Side-chain changes in a minibinder against a Streptomyces protein

The binder covered a largely helical surface on a putative inner membrane or exported protein from Streptomyces. The patch was rich in arginine and glutamate, with a few small or nonpolar side chains among them. All outcomes described here are predictions drawn from computed models of the complex, and neither structures nor affinities were measured.

The target sequence was: MPSETASGLVTLPAPGTVDAVVDRLRAAATEAGHHVLAVIDHQANAEKVDMTLRPTRLVLFGRPAVGTRLMQDRRTSGIDLPSKVLVWQDEHGETQLTYSTGAWLANRHGLKTSGRENALRLESAVREFVAQARRP

The 93-residue minibinder began as: GRIDLAQLERVIRRLVSELRASNPESFPMSPESIEARFDRLESPADKVFFVLDVADHAYEAGVLTPEEYERLLGEELKPPREAAIAALDARAD

The predicted pose of the binder on its target:
């Protein structure tokens, strides 16, 4: 079973390089009608300041309709949107994916019933994209 | 509260059928990919949420009228939506 931290983070391993997993994740999100809005390359940013970081990429994606419903419920939820997955190489050279749970998002912002449904719905989509990215 | 998978199958098949008949120009998912993804999802709660996503896209694409969309979400899918939330909340607790 996937492990969830007390902070609402789930981390799962995936075969292949960080780049390969990012490519599969982007493809899964696009196929499902989510827009990949950005890929932040934390390793490249570290290199700009002469520091070493193993491959680490943050993939941001979303659908405006779901995000808007969350913000209509509790506007502050926008600070945690769009959905995102961190793809990173651990100390053993293995690729990991990390994402936030919908329960964490809902609890943090005090989302009501409708907003809570949408937060769980966002996590459900993220879990599917992550599942597809974990297949070679 | 158990999720009625047969109901979800009927709904997704109906949505796919309407999509094939309407053949909207810019729909983001093919009928085949919708069917494959529905079958691939193991969690009944995840299947409910996927059906909701397909319904939203169908409405946005004009495949469903506002009345059809509201009846689907507010009546037909209301029990499985409530059950899906309860199932995932129990997992998080």
């Amino acid at each position: 079973m996937p492990s969830e931290t007390a902070s609402g983070l789930v981390t799962l391993p995936a075969p292949g390089t960080v780049d390969a997993v990012v490519d599969r994740l982007r493809a899964a999100a696009t196929e499902a009608g989510h827009h990949v809005l950005a890929v932040i390359d934390h390793q490249a940013n570290a290199e700009k300041v002469d520091m070493t970081l193993r491959p680490t990429r943050l993939v941001l994606f979303g659908r405006p309709a779901v995000g808007t419903r969350l913000m209509q419920d509790r506007r502050t939820s926008g600070i945690d949107l769009p959905s995102k997955v961190l793809v990173w190489q651990d100390e053993h050279g293995e690729t990991q994916l990390t994402y936030s749970t919908g329960a964490w998002l809902a609890n943090r912002h005090g989302l009501k019933t409708s907003g809570r449904e949408n937060a769980l719905r966002l996590e459900s989509a993220v879990r599917e994209f992550v599942a597809q990215a974990r297949r070679p | 509260g158990r999720i009625d998978l047969a109901q979800l199958e009927r709904v997704i098949r109906r949505l796919v059928s309407e999509l094939r008949a309407s053949n909207p120009e810019s729909f983001p998912m093919s009928p085949e990919s919708i069917e494959a993804r529905f079958d691939r999802l193991e969690s009944p709660a995840d299947k409910v949420f996927f059906v909701l996503d397909v319904a939203d896209h169908a409405y946005e694409a004009g495949v469903l009228t506002p009345e059809e969309y509201e009846r689907l979400l507010g009546e037909e899918l209301k029990p499985p939506r409530e059950a899906a939330i309860a199932a995932l909340d129990a997992r998080a607790d």

One target helix, running through Arg116, Glu117, Leu120, Arg121, Ser124, Arg127 and Glu128, formed much of the site. Target Arg63, Arg69, Ala32 and Gly33 completed it. The binder met this surface with its second, third and fourth helices and nearby loops. Each mutant below altered only the binder and was compared with the parent sequence, meaning the best design up to that point.

The Asp56Leu/Arg91Thr mutant came out behind in the prediction. Asp56, on the binder's third helix, had formed salt bridges with target Arg69 and Arg121. Leucine lay against target Arg63 and Ala65 instead, with no charge to offer. The binder's Asp53 also lost its bridge to Arg121, and its Tyr69 lost a hydrogen bond to Arg69. Position 91, on the fourth helix, made no lasting contact in either form, so the disrupted polar network was the likelier cause.

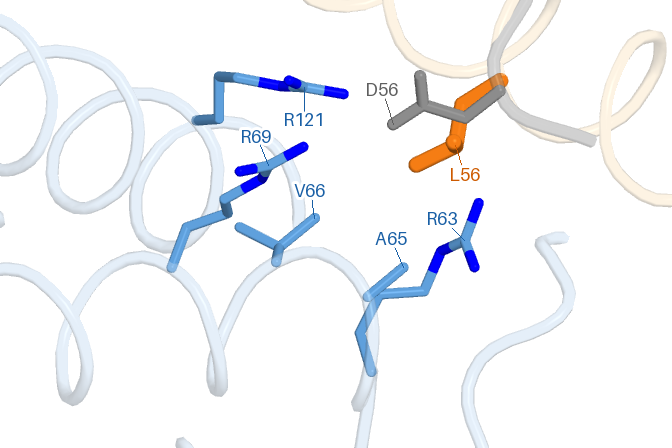
Asp56Leu near target Arg63, Ala65, Arg69 and Arg121, with the old side chain in gray, the new one in orange and target residues in blue. Dashes in these pictures mark polar contacts in a single prediction; some don't hold up in repeat predictions, and the text doesn't count them.

Met29Arg/Arg91Ala was predicted to weaken binding. Met29, in a binder loop, had rested against target Ala32, whereas arginine found no stable partner. The salt bridge from binder Arg40 to target Glu128 disappeared too. Position 91 again stayed clear of the target, suggesting that the loop change mattered more, although the two were not separated.

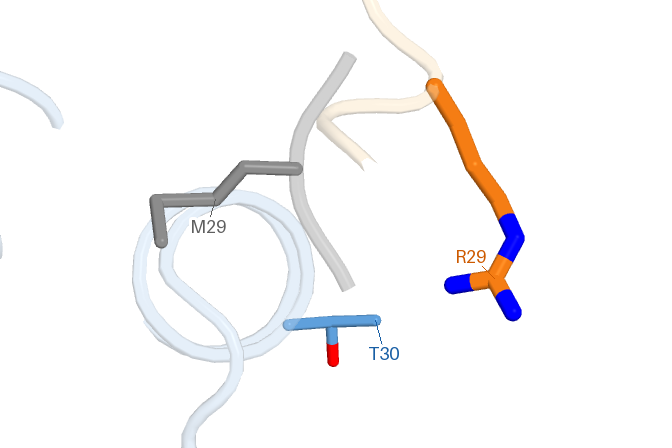
Met29Arg near target Thr30, with the old binder laid onto the new pose.

With Arg81Glu, predicted affinity decreased sharply. Arg81, on the fourth helix, had lain against target Glu117 and formed a salt bridge with it. The mutant could not be placed reliably on the target, so its contacts were unknown. Reversing the charge presumably turned an attraction into a repulsion between carboxylates.

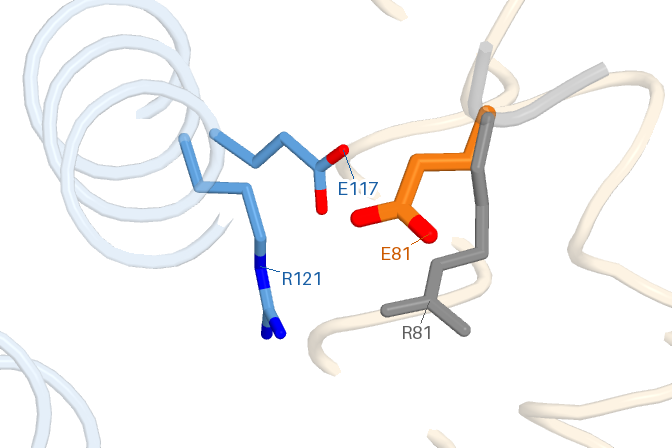
Arg81Glu with target Glu117 and Arg121.

Arg40Met/Asp56Ser ranked far worse and yielded no dependable model of the complex. Arg40, on the second helix, had paired with target Glu128 while sitting near the like-charged Arg135. Methionine would remove that repulsion but also the pairing, and serine is too short and neutral to reproduce the bridges from Asp56 to target Arg69 and Arg121. Either loss could have contributed.

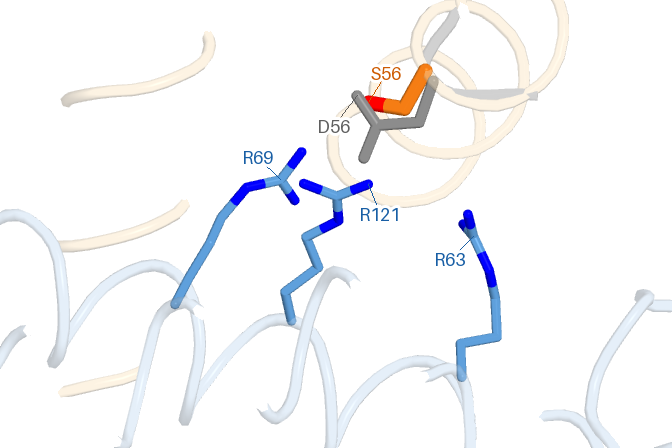
Asp56Ser with target Arg63, Arg69 and Arg121, the mutant laid onto the earlier design's pose.

Phe49Gln/Leu52Gly was expected to be a much weaker binder, and its placement was uncertain. On the third helix, Phe49 had covered target Leu120, Arg121 and Ser124, while Leu52 leaned on Arg121. An arginine's hydrocarbon stem offers a useful surface for such nonpolar groups. The mutations probably stripped away that cover, and glycine may also have loosened the helix.

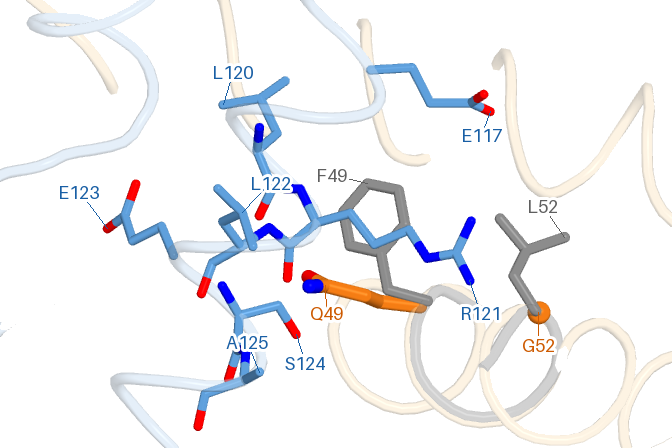
Phe49Gln/Leu52Gly with target Leu120, Arg121, Ser124 and their neighbors, the mutant laid onto the earlier design's pose.

Arg81Asn fell far behind in the prediction, with no trustworthy binding arrangement. Asparagine carries neither the charge nor the reach that arginine had brought to target Glu117. Repulsion alone was therefore unlikely to explain the glutamate result, since even a neutral replacement was costly.

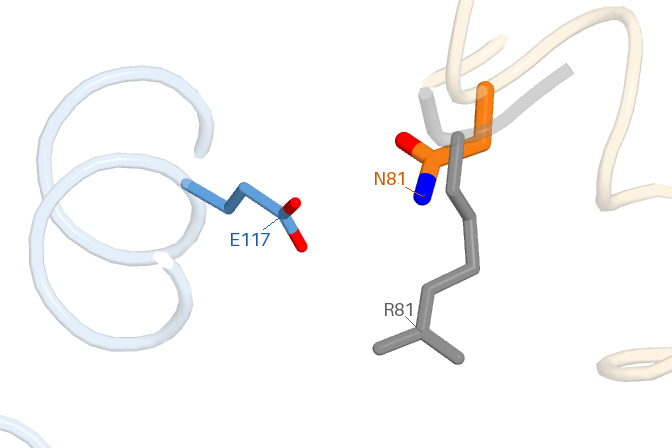
Arg81Asn with target Glu117.

Ile85Asn left predicted affinity essentially unchanged. Ile85, a turn further along the fourth helix, had touched target Glu117 and Leu120. Asparagine gave up Leu120 but stayed against Glu117 and added a hydrogen bond to it, in what may have been an even trade. The parent sequence kept isoleucine.

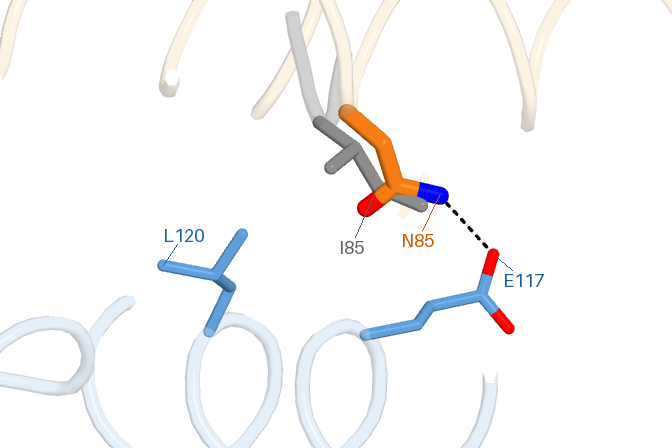
Ile85Asn with target Glu117 and Leu120.

Pro28Ile/Arg37Glu was predicted to weaken binding greatly, and the models gave no reliable position for the binder. Pro28 had held a loop against target Gly33, and Arg37, on the second helix, had rested on target Glu128. Glutamate would bring a negative charge to that acidic residue, while removing proline could free the loop to shift. Their separate effects remained unknown.

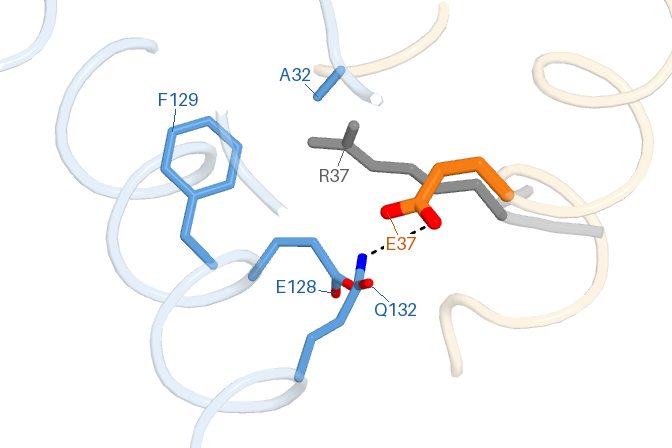
Arg37Glu with target Ala32, Glu128, Phe129 and Gln132.

For Phe49Tyr/His57Gln, predicted affinity increased. Tyrosine kept the aromatic ring against target Leu120, Arg121 and Ser124. His57, also on the third helix, had touched target Gly33 and Arg63 and hydrogen-bonded to the latter. Glutamine stayed against Arg63 but hydrogen-bonded to the backbone of target Ala32. This new bond was a plausible source of the gain, though neither mutation was isolated here. Binder Arg37 and Ile85 lost their contacts with target Glu128 and Leu120, respectively. Both mutations entered the parent sequence.

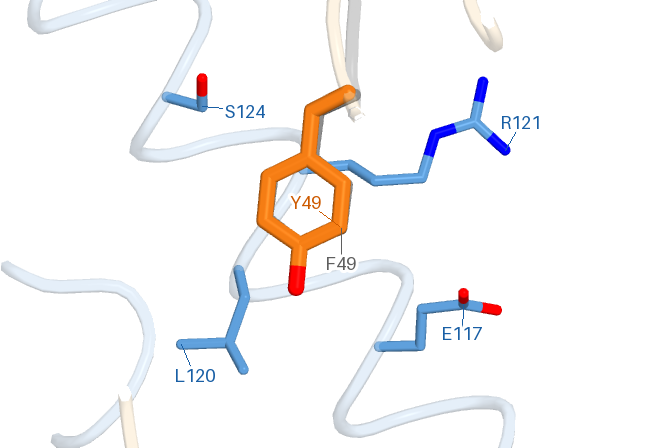
Phe49Tyr with target Glu117, Leu120, Arg121 and Ser124.

Leu88Met ranked better and was carried forward. Both side chains reached from the fourth helix to target Leu120, and the longer, more flexible methionine may have fitted it more closely. Elsewhere, binder Arg37 gained a salt bridge with target Glu128, so some of the benefit may have come from a small shift across the interface.

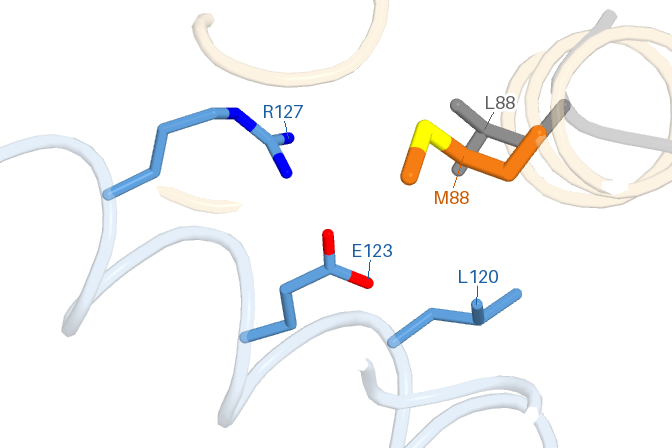
Leu88Met with target Leu120, Glu123 and Arg127.

Asp56Asn/Gln57Ala was expected to bind far more weakly, and no convincing complex emerged. Asparagine is nearly the shape of aspartate but lacks the charge needed for salt bridges with target Arg69 and Arg121. Alanine has no side-chain group to bond with the backbone of target Ala32. The pair probably weakened two adjacent attachments at once.

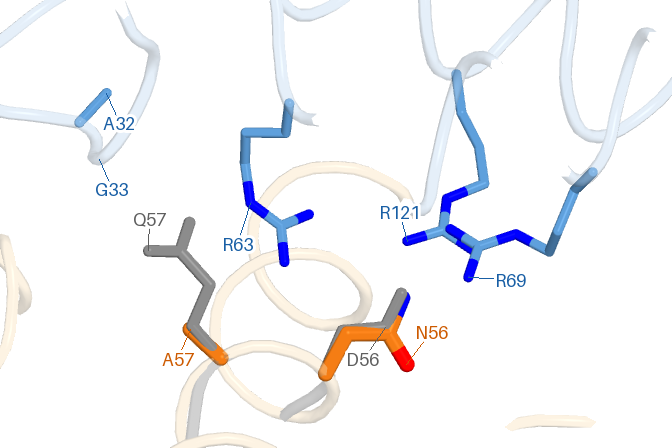
Asp56Asn/Gln57Ala with target Ala32, Arg63, Arg69 and Arg121, the mutant laid onto the earlier design's pose.

Met29Gln came out ahead in the prediction and joined the parent sequence. Glutamine preserved methionine's contact with target Ala32 and added a hydrogen bond to its backbone. Nearby, binder Ser33 now touched and hydrogen-bonded to target Glu31, which binder Arg37 also reached. An amide of about methionine's length seemed to secure this edge of the interface, where the longer, charged arginine had found no hold.

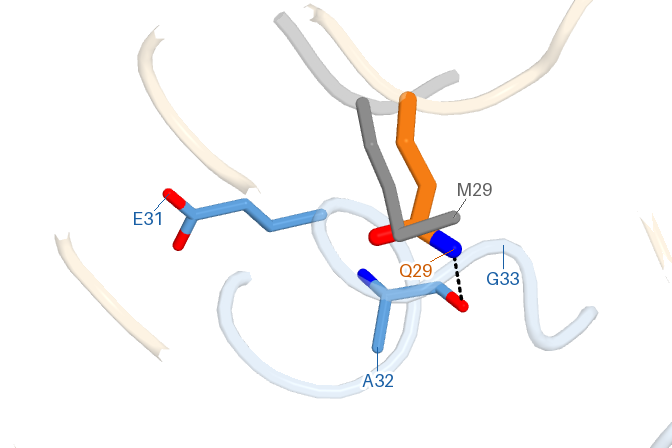
Met29Gln with target Glu31, Ala32 and Gly33.

Gln29His/Asp56Val brought a large decrease in predicted affinity and left the binder's position unresolved. Histidine's rigid ring may have been unable to reproduce glutamine's bond to the backbone of target Ala32. Valine cannot pair with target Arg69 or Arg121, and its branched side chain is a poor fit for helices. Because other mutants lacking Asp56 had also fallen behind, histidine could not be judged on its own.

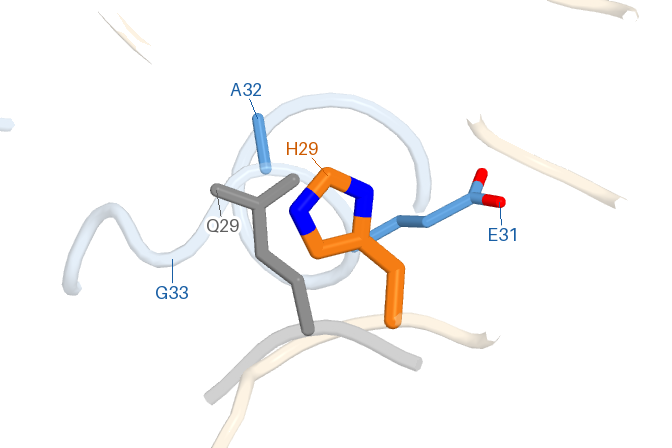
Gln29His with target Glu31, Ala32 and Gly33.

Arg91Lys ranked about level with the parent sequence and was not adopted. By this stage Arg91 lay near the like-charged target Arg127. Lysine kept the positive charge and only grazed target Met1, consistent with a peripheral position that contributed little.

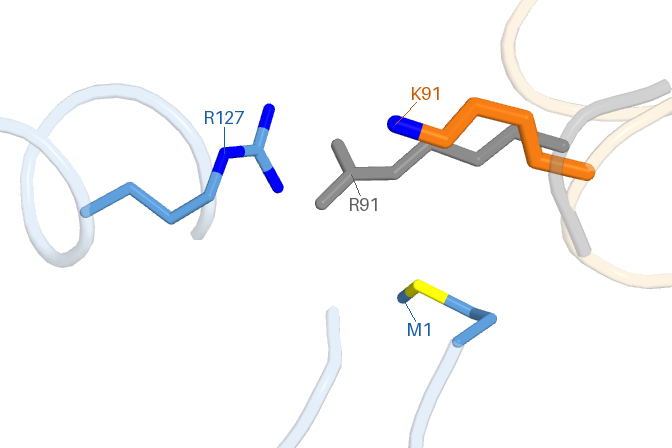
Arg91Lys with target Met1 and Arg127.

Glu18Arg/Tyr49Phe made no appreciable difference to predicted affinity. Position 18, on the first helix, had no persistent target contact with either charge. Phenylalanine covered target Leu120, Arg121 and Ser124 just as tyrosine had. The hydroxyl thus appeared dispensable, which pointed toward Gln57 as the source of the earlier gain. The parent sequence retained Glu18 and Tyr49.

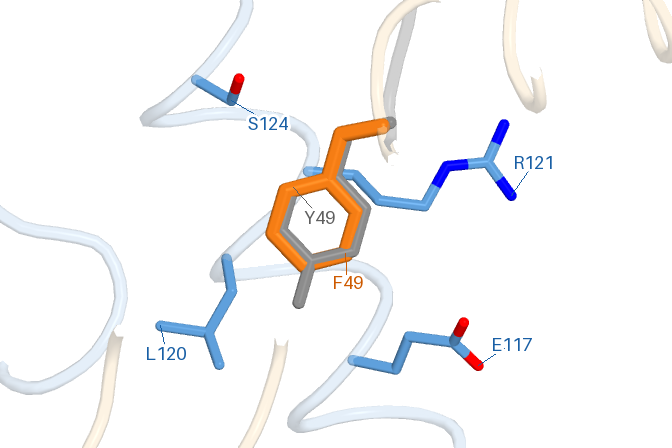
Tyr49Phe with target Glu117, Leu120, Arg121 and Ser124.

Arg81Lys was predicted to weaken binding. Lysine still formed the salt bridge with target Glu117, so the contacts did not explain the decline. Arginine's longer reach and broad guanidinium group may engage the carboxylate better. That reading would fit the plain loss with lysine and the much larger ones with asparagine and glutamate.

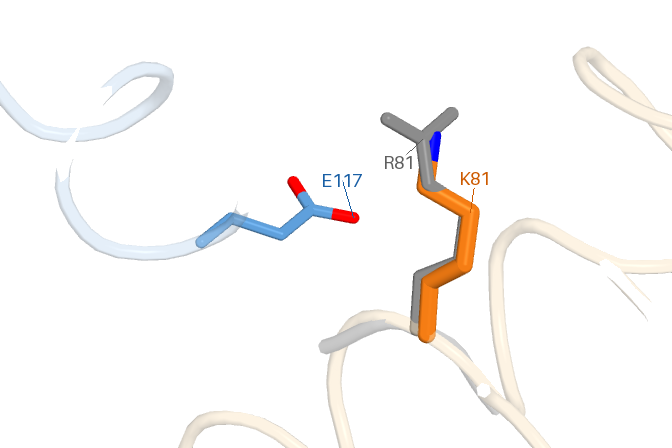
Arg81Lys with target Glu117.

Asp56Arg/Gln57Gly ranked far worse. Arginine put a positive charge beside target Arg69 and Arg121, where aspartate had bridged them, and glycine lost the contacts with target Ala32 and Arg63. Target Arg63 exchanged its salt bridge to binder Glu60 for one to binder Asp53. New contacts from binder Arg40 and Asp46 to target Gln132 and Arg127, respectively, apparently could not offset the repulsion and the missing side chain.

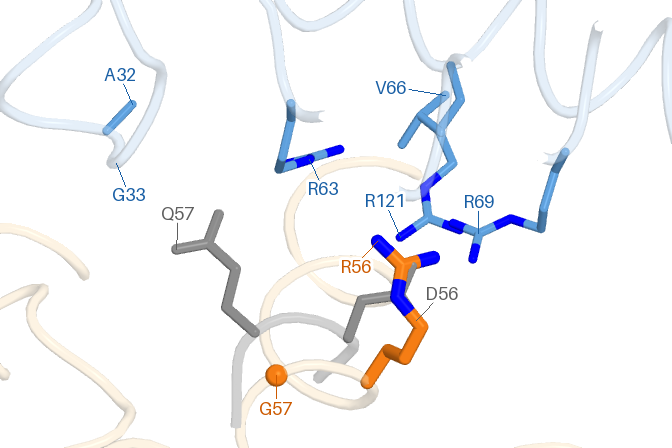
Asp56Arg/Gln57Gly with target Ala32, Arg63, Arg69 and Arg121.

The best design overall carried Met29Gln/Phe49Tyr/His57Gln/Leu88Met. It was expected to be a much stronger binder than the starting design, and its interface was modeled with confidence.

Its sequence was: GRIDLAQLERVIRRLVSELRASNPESFPQSPESIEARFDRLESPADKVYFVLDVADQAYEAGVLTPEEYERLLGEELKPPREAAIAAMDARAD

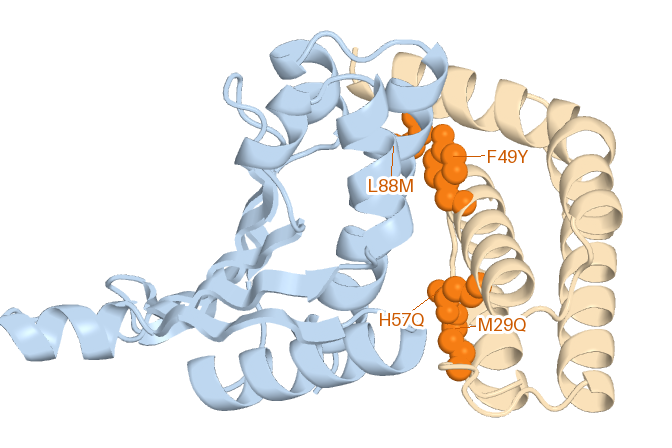
The final complex, with the target in pale blue, the binder in pale orange and the side chains that differ from the start as orange spheres.

The predictions favored a binder that answered the target's charges. Arginine at binder position 81, facing target Glu117, had the most direct support, as even lysine fell short. Aspartate at 56 bridged target Arg69 and Arg121, and every mutant without it ranked worse, though each carried a second mutation. In the final model, binder Asp46, Asp53, Glu60 and Asp89 paired with target Arg127, Arg121, Arg63 and Arg116, respectively, and binder Arg37 paired with target Glu128. None of these pairings was tested alone.

Among the uncharged contacts, the models favored an aromatic ring at binder position 49, either phenylalanine or tyrosine, over target Leu120, Arg121 and Ser124. Leucine at 52 lay alongside, and methionine at 88 was preferred to leucine against target Leu120. Glutamines at 29 and 57 suited the backbone of target Ala32. Position 85 accepted isoleucine or asparagine, while 18 and 91 seemed to matter little. The predictions argued against placing like charges opposite target Glu117 or the Arg69 and Arg121 pair, neutralizing their binder partners, or removing the nonpolar cover at 49 and 52.